User: The target is a lyase protein from Archangiaceae.

Target sequence: MTLSAEKLLAIANNYWDSSKDFYLRQETSPRTERLQATWTRELENVERWWSFRDDLQHSLPGFELKLMGSTADAGFRLIAYPILCTQLPRYNWSIVGCISILAPVYTVYAVEYDHTDGKRSQFKAIFEPTRPGMDFPVRVISRKIEETFGFSAVPSDIARTPIPLFVESKEPPHTTLFDALFTSEPASIP

Starting nanobody, numbered sequentially: QVQLQESGGGLVQAGGSLRLSCAASGRLVSRLALGWFRQAPGKEREFVAAISWSSGYTNYADSVKGRFTISRDNAKNTVYLQMNSLKPEDTAVYYCAASFDFLDPNEYDYWGQGTQVTVSS

A model of the two together, with the target as the first chain:
Amino acid sequence: MTLSAEKLLAIANNYWDSSKDFYLRQETSPRTERLQATWTRELENVERWWSFRDDLQHSLPGFELKLMGSTADAGFRLIAYPILCTQLPRYNWSIVGCISILAPVYTVYAVEYDHTDGKRSQFKAIFEPTRPGMDFPVRVISRKIEETFGFSAVPSDIARTPIPLFVESKEPPHTTLFDALFTSEPASIP
Amino acid sequence: QVQLQESGGGLVQAGGSLRLSCAASGRLVSRLALGWFRQAPGKEREFVAAISWSSGYTNYADSVKGRFTISRDNAKNTVYLQMNSLKPEDTAVYYCAASFDFLDPNEYDYWGQGTQVTVSS
């Protein structure tokens, strides 16, 4: 399947507004209602997502998975936390698979953080997860999403394409396809 | 990063009504799921109701369905719990709580100080 920024923008345009007046949720638009209806449908069938998390967990020794869903996002997030680093906290990152609920696409990125008194802090998104140790969870998560959903990865250059839509706190020219299809707050994890 | 302030608690007769408010402030408030929990003396804290800020999707404990309504006012960053047909069993400290993850009601990260609700027979 050939992905293009134009095709993805056409999809995103059904769920996000090009007018500032709607995106602060001060006035409900048909696009906002469509996004809300999509989330309602997914949450009513959330057992499929828990089943996927459990299935993926079996393929990721050394990681603990959390399924995260914020309805301000446009996708579910599967967060793989390294388990083996709890005794020797040498890994300061988690791998995130984000699966769009708006289009048949996904992305896999990383979130880096510090450990202070057993708590994570200073979260930063890394959209090219190529550091040592990341390859295994990135490949497993990607393969499992493709096998289960038949979805396609969005290349980084396409994901970073600026778009003329308002997504939560993001405005043109800073809003990207990543924000509209996945999350406007990629570093925000537990 | 997120601060929650409850108000509206008090003493009310059985069968009466009371409205709790939770004002949220801080970073990324519009992305929150907000919930109400309660704790009676000598009992474990229990879930009452939650609302997703962005979608308005709501969830209720069985014990309060049909009597309590959770709602939001986006302009004021405030969530309300309208409590009708109150019973003495509803007597508790009510806590507002918030999470960026709507899926796990047991992982709320931000908590208010609590407000006392007392229902007299």

Model: All structures and binding effects here are computed, not measured.

User: Should I expect L28N with D101W to leave binding intact, or alter it?

Model: Expect it to be far worse. In the binder, L28 of CDR1 rests against target E185, while D101 of CDR3 forms a salt bridge with target K66, touches M68 and hydrogen-bonds to the G69 backbone. The variant has no reliable pose, and neither change can be blamed alone. The starting design remains the template.

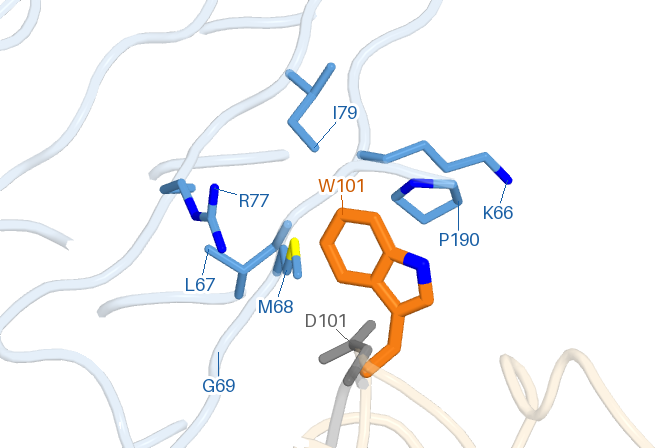
D101W near target K66, M68 and G69, with the old side chain gray, the new one orange and target residues blue. Here and below, any dashes link polar atoms that lie close in one sampled model; the text follows the consensus of the predictions, so the two can differ.

User: Does F100S improve predicted binding?

Model: No, it's roughly neutral, so the template stands. Either side chain only grazes target M68, G69 and S70, suggesting that the ring contributes little. Binder R31 gains a backbone hydrogen bond to target S70, without evident benefit.

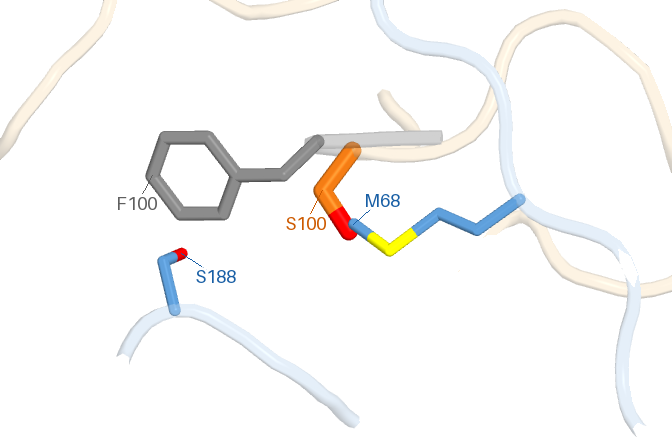
F100S beside target M68 and S188.

User: Is the S54I variant predicted to bind more strongly?

Model: No, it appears to bind far more weakly, and is dropped. In CDR2, S54 fits against target A72 and hydrogen-bonds with Q36, T71 and A72. Isoleucine yields no dependable pose, plausibly because it lacks the hydroxyl and needs more room.

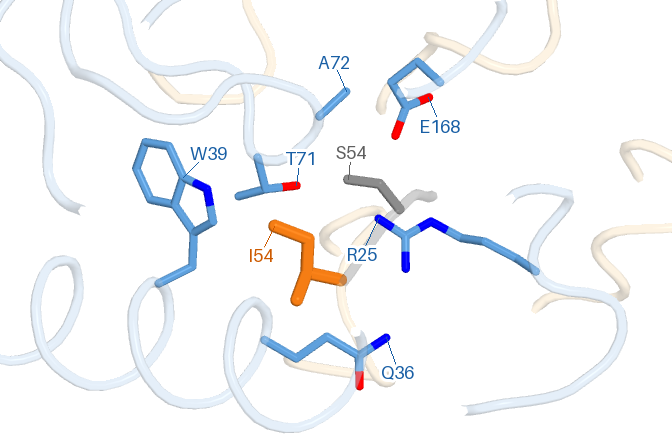
S54I laid onto the earlier pose, near target Q36, T71 and A72.

User: Does S55G tend to improve or spoil modelled binding?

Model: It tends to spoil it badly, so S55 stays. Serine leans on target T71, whereas the glycine variant cannot be placed with confidence. Removing the side chain may both cost that contact and loosen CDR2.

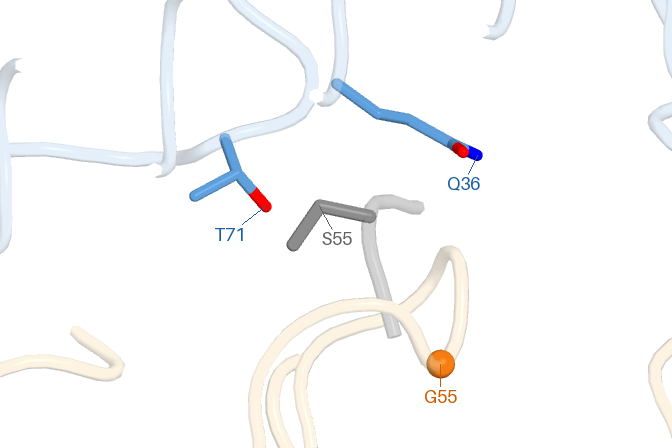
S55G laid onto the earlier pose, beside target Q36 and T71.

User: Should I expect T58K with D101F to alter binding?

Model: Expect it to stay about the same. Binder position 58 makes no lasting contact either way. F101 trades aspartate's polar bonds for packing along target K66, L67 and M68. The pose shifts: binder F102 loses its backbone bond to target G69, while binder R27 reaches target F123 and I189. Gains may offset losses, and neither change is kept.

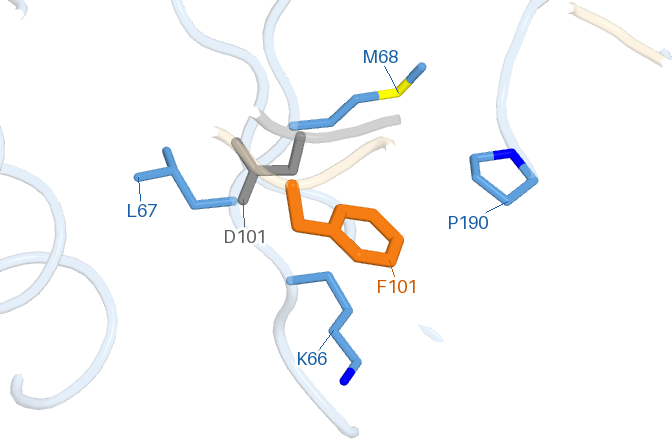
D101F near target K66, L67 and M68, with the old binder laid onto the new pose.

User: Does R31S improve computed binding?

Model: No, it makes it far worse, and R31 stays. This CDR1 arginine forms a salt bridge with target D73, hydrogen-bonds to S184 and lies against A72 and E185, which apparently outweighs the like charge of nearby R77. Serine merely brushes target M68 and S70. The binder shifts, and its S54 loses bonds to target Q36 and A72.

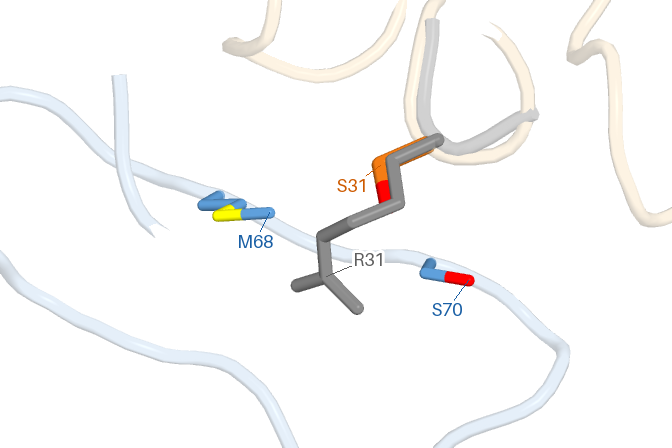
R31S near target M68 and S70, with the old binder laid onto the new pose.

User: Is the E107D variant predicted to bind more strongly?

Model: No, it appears comparable. Both acids form a salt bridge from CDR3 to target K66, so side-chain length seems to matter little. The template keeps E107.

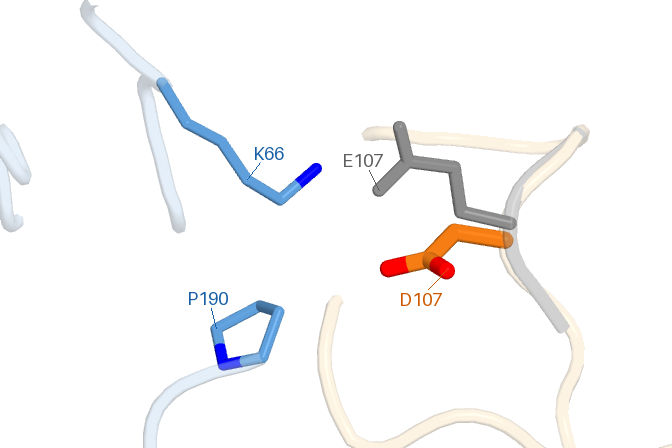
E107D beside target K66 and P190.

User: Could you tell me whether F100R tends to improve or spoil predicted binding?

Model: It tends to improve it, and R100 enters the template. Where phenylalanine only skims the surface, arginine hydrogen-bonds to target S188 and the I189 backbone. Binder R31 also gains its bond to target S70, but that happens in the neutral F100S step too, so the bonds from R100 are the likelier cause.

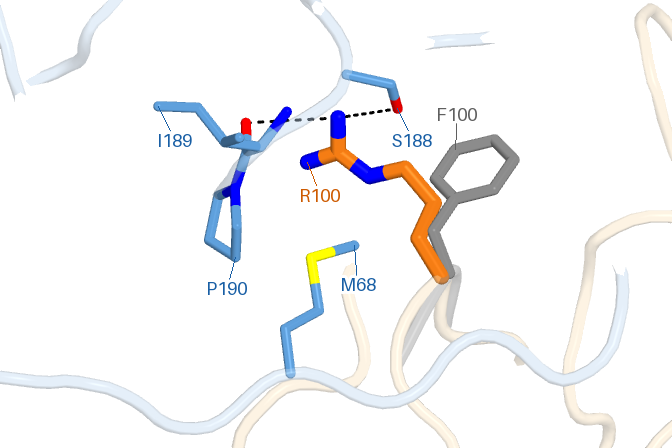
F100R beside target S188, I189 and P190.

User: Should I expect S54H to leave binding intact, or alter it?

Model: Expect a large turn for the worse, so S54 stays. Histidine still touches target A72 and bonds to E168, but gives up serine's hydrogen bonds to Q36, T71 and A72. Binder S30 and S55 also lose their respective contacts with target E168 and T71. The new bond seems a poor substitute for that network.

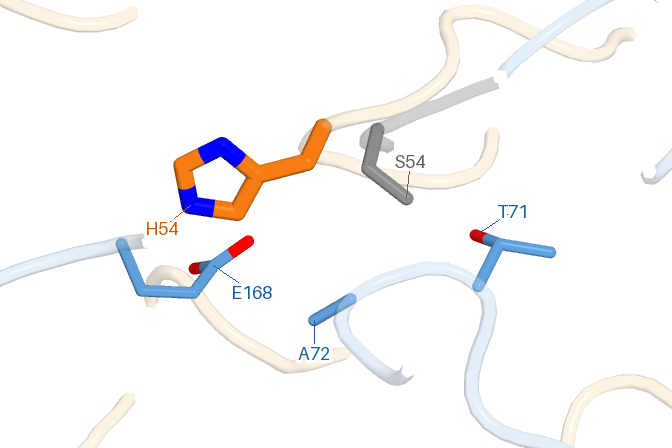
S54H among target T71, A72 and E168.

User: Does S55N improve modelled binding?

Model: No, it's roughly neutral and isn't adopted. Asparagine stays against target T71 and adds hydrogen bonds to T40 and the Q36 backbone. These may only repay the cost of taking polar groups out of water.

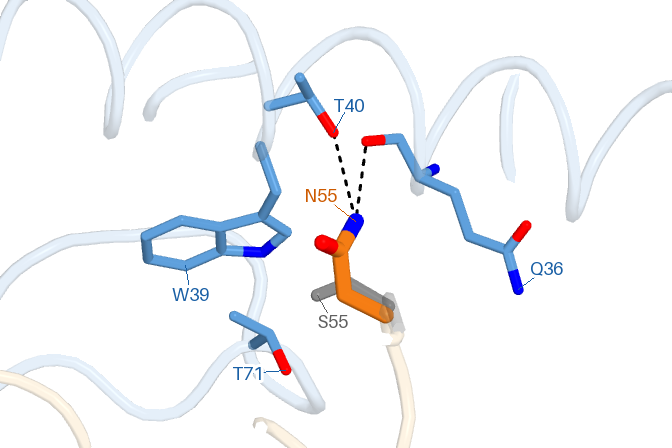
S55N near target Q36, T40 and T71.

User: Is the R31P variant predicted to bind more strongly?

Model: No, it appears far weaker, with no trustworthy pose. Proline cannot replace arginine's salt bridge to target D73 or its hydrogen bond to S184, and it constrains the backbone. Since serine also fares badly, losing arginine is probably the main problem. The template is unchanged.

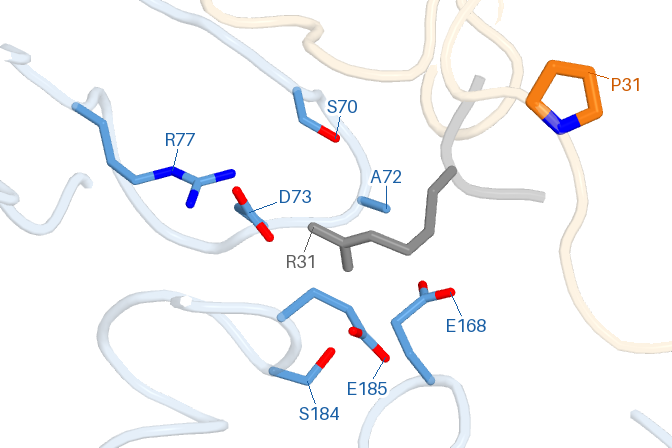
R31P laid onto the earlier pose, near target D73, S184 and E185.

User: Does S54Y tend to improve or spoil computed binding?

Model: It tends to spoil it severely, and is discarded. Tyrosine keeps the backbone bond to target Q36 and presses against Q36 and A72, but the hydrogen bonds to T71 and A72 disappear, as does that from binder S30 to target E168. Taken with isoleucine and histidine, this suggests a site suited to a small hydroxyl side chain.

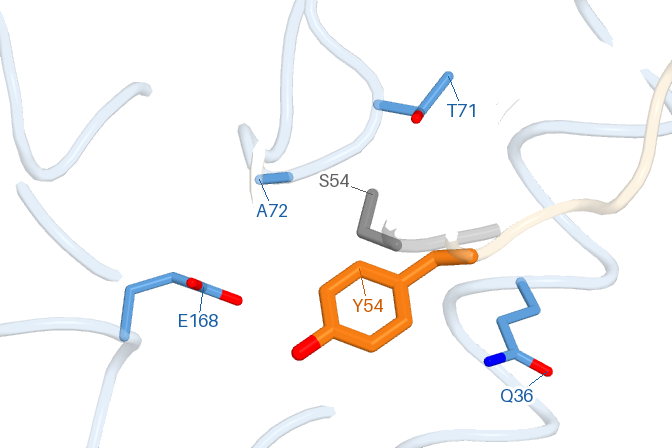
S54Y among target Q36, T71, A72 and E168.

User: Should I expect D101N to leave binding intact, or alter it?

Model: Expect it to alter for the better, and N101 joins the template. Going into this step, D101 touches target M68 and bonds to the G69 backbone, but no longer pairs with K66. Asparagine keeps those contacts and adds a bond to the target L67 backbone, probably because its amide can donate a hydrogen bond where aspartate cannot.

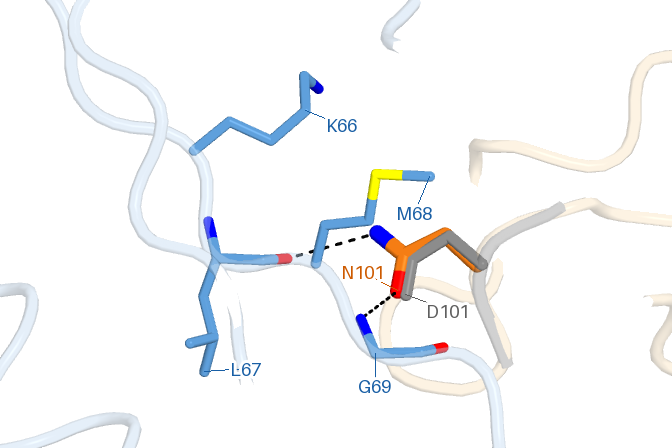
D101N along target K66, L67, M68 and G69.

User: Does L103F improve predicted binding?

Model: No, it makes it worse, so L103 stays. Leucine nestles against target L67, M68, G69 and F76. Phenylalanine additionally reaches V46, W49 and W50, and neighboring binder F102 gains contacts too. However, binder R31 and S52 lose hydrogen bonds to target S184 and T71, respectively, and binder E107 loses packing against target K66. The larger ring may unsettle the wider interface.

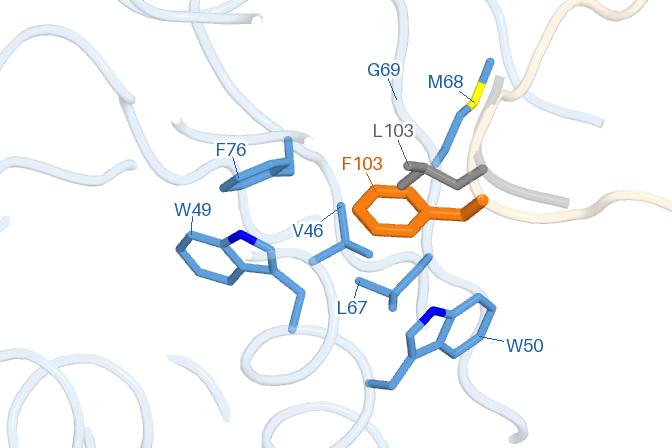
L103F among target V46, W49, W50 and F76.

User: Is the variant with S55I and E107D predicted to bind more strongly?

Model: Yes, it appears to, and both changes enter the template. I55 retains serine's contacts with target Q36 and T71 and adds W39, a natural partner for a hydrophobic side chain. D107 holds target K66 as glutamate does. E107D alone is neutral on an earlier template, which points toward I55, though this step doesn't separate them.

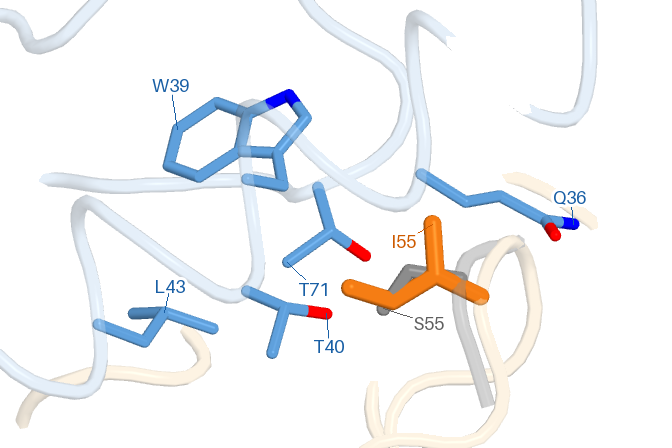
S55I beside target Q36, W39 and T71.

User: Does N101E with F102L tend to improve or spoil modelled binding?

Model: The pair tends to spoil it, and neither is kept. E101 still touches target M68 but loses the bonds to the L67 and G69 backbone. L102 preserves the contacts with target L43 and G69 and adds T71. Elsewhere, binder L103 gains target W50, but binder R31 and R100 lose their respective bonds to target S70 and S188. Lost hydrogen bonds may explain the decline, though neither change is isolated.

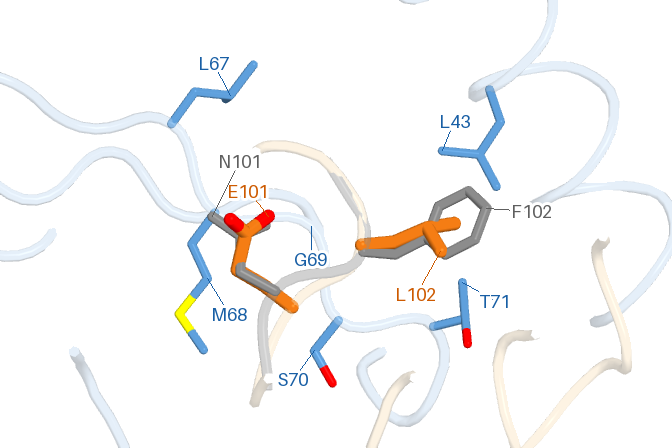
N101E and F102L near target L43, L67, G69 and T71.

User: Which design comes out best, and what does this target want?

Model: The best carries S55I, F100R, D101N and E107D, and is predicted to bind far better than the start.

Its sequence: QVQLQESGGGLVQAGGSLRLSCAASGRLVSRLALGWFRQAPGKEREFVAAISWSIGYTNYADSVKGRFTISRDNAKNTVYLQMNSLKPEDTAVYYCAASRNFLDPNDYDYWGQGTQVTVSS

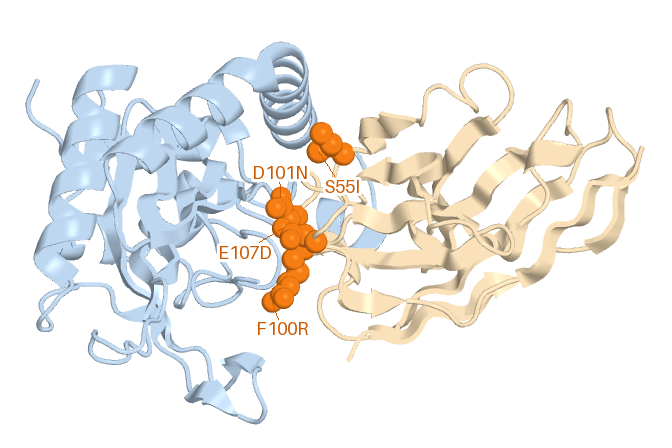
The final complex, with the target pale blue, the binder pale orange and side chains that differ from the start as orange spheres.

In CDR1 and CDR2, the predictions favor arginine at 31 to pair with target D73, and serines at 52 and 54 to hydrogen-bond around target T71. Beside them, binder I55 and Y57 cover the target helix bearing W39 and L43.

In CDR3, they favor arginine at 100 to reach target S188, a neutral amide at 101 for the target backbone at L67 and G69, and either acid at 107 for target K66. Binder F102 and L103 supply hydrophobic contact with target L43 and F76, respectively.

They disfavor replacing binder R31, enlarging S54, or putting glycine at 55 or phenylalanine at 103. Extra contact seems a poor bargain when it costs existing hydrogen bonds.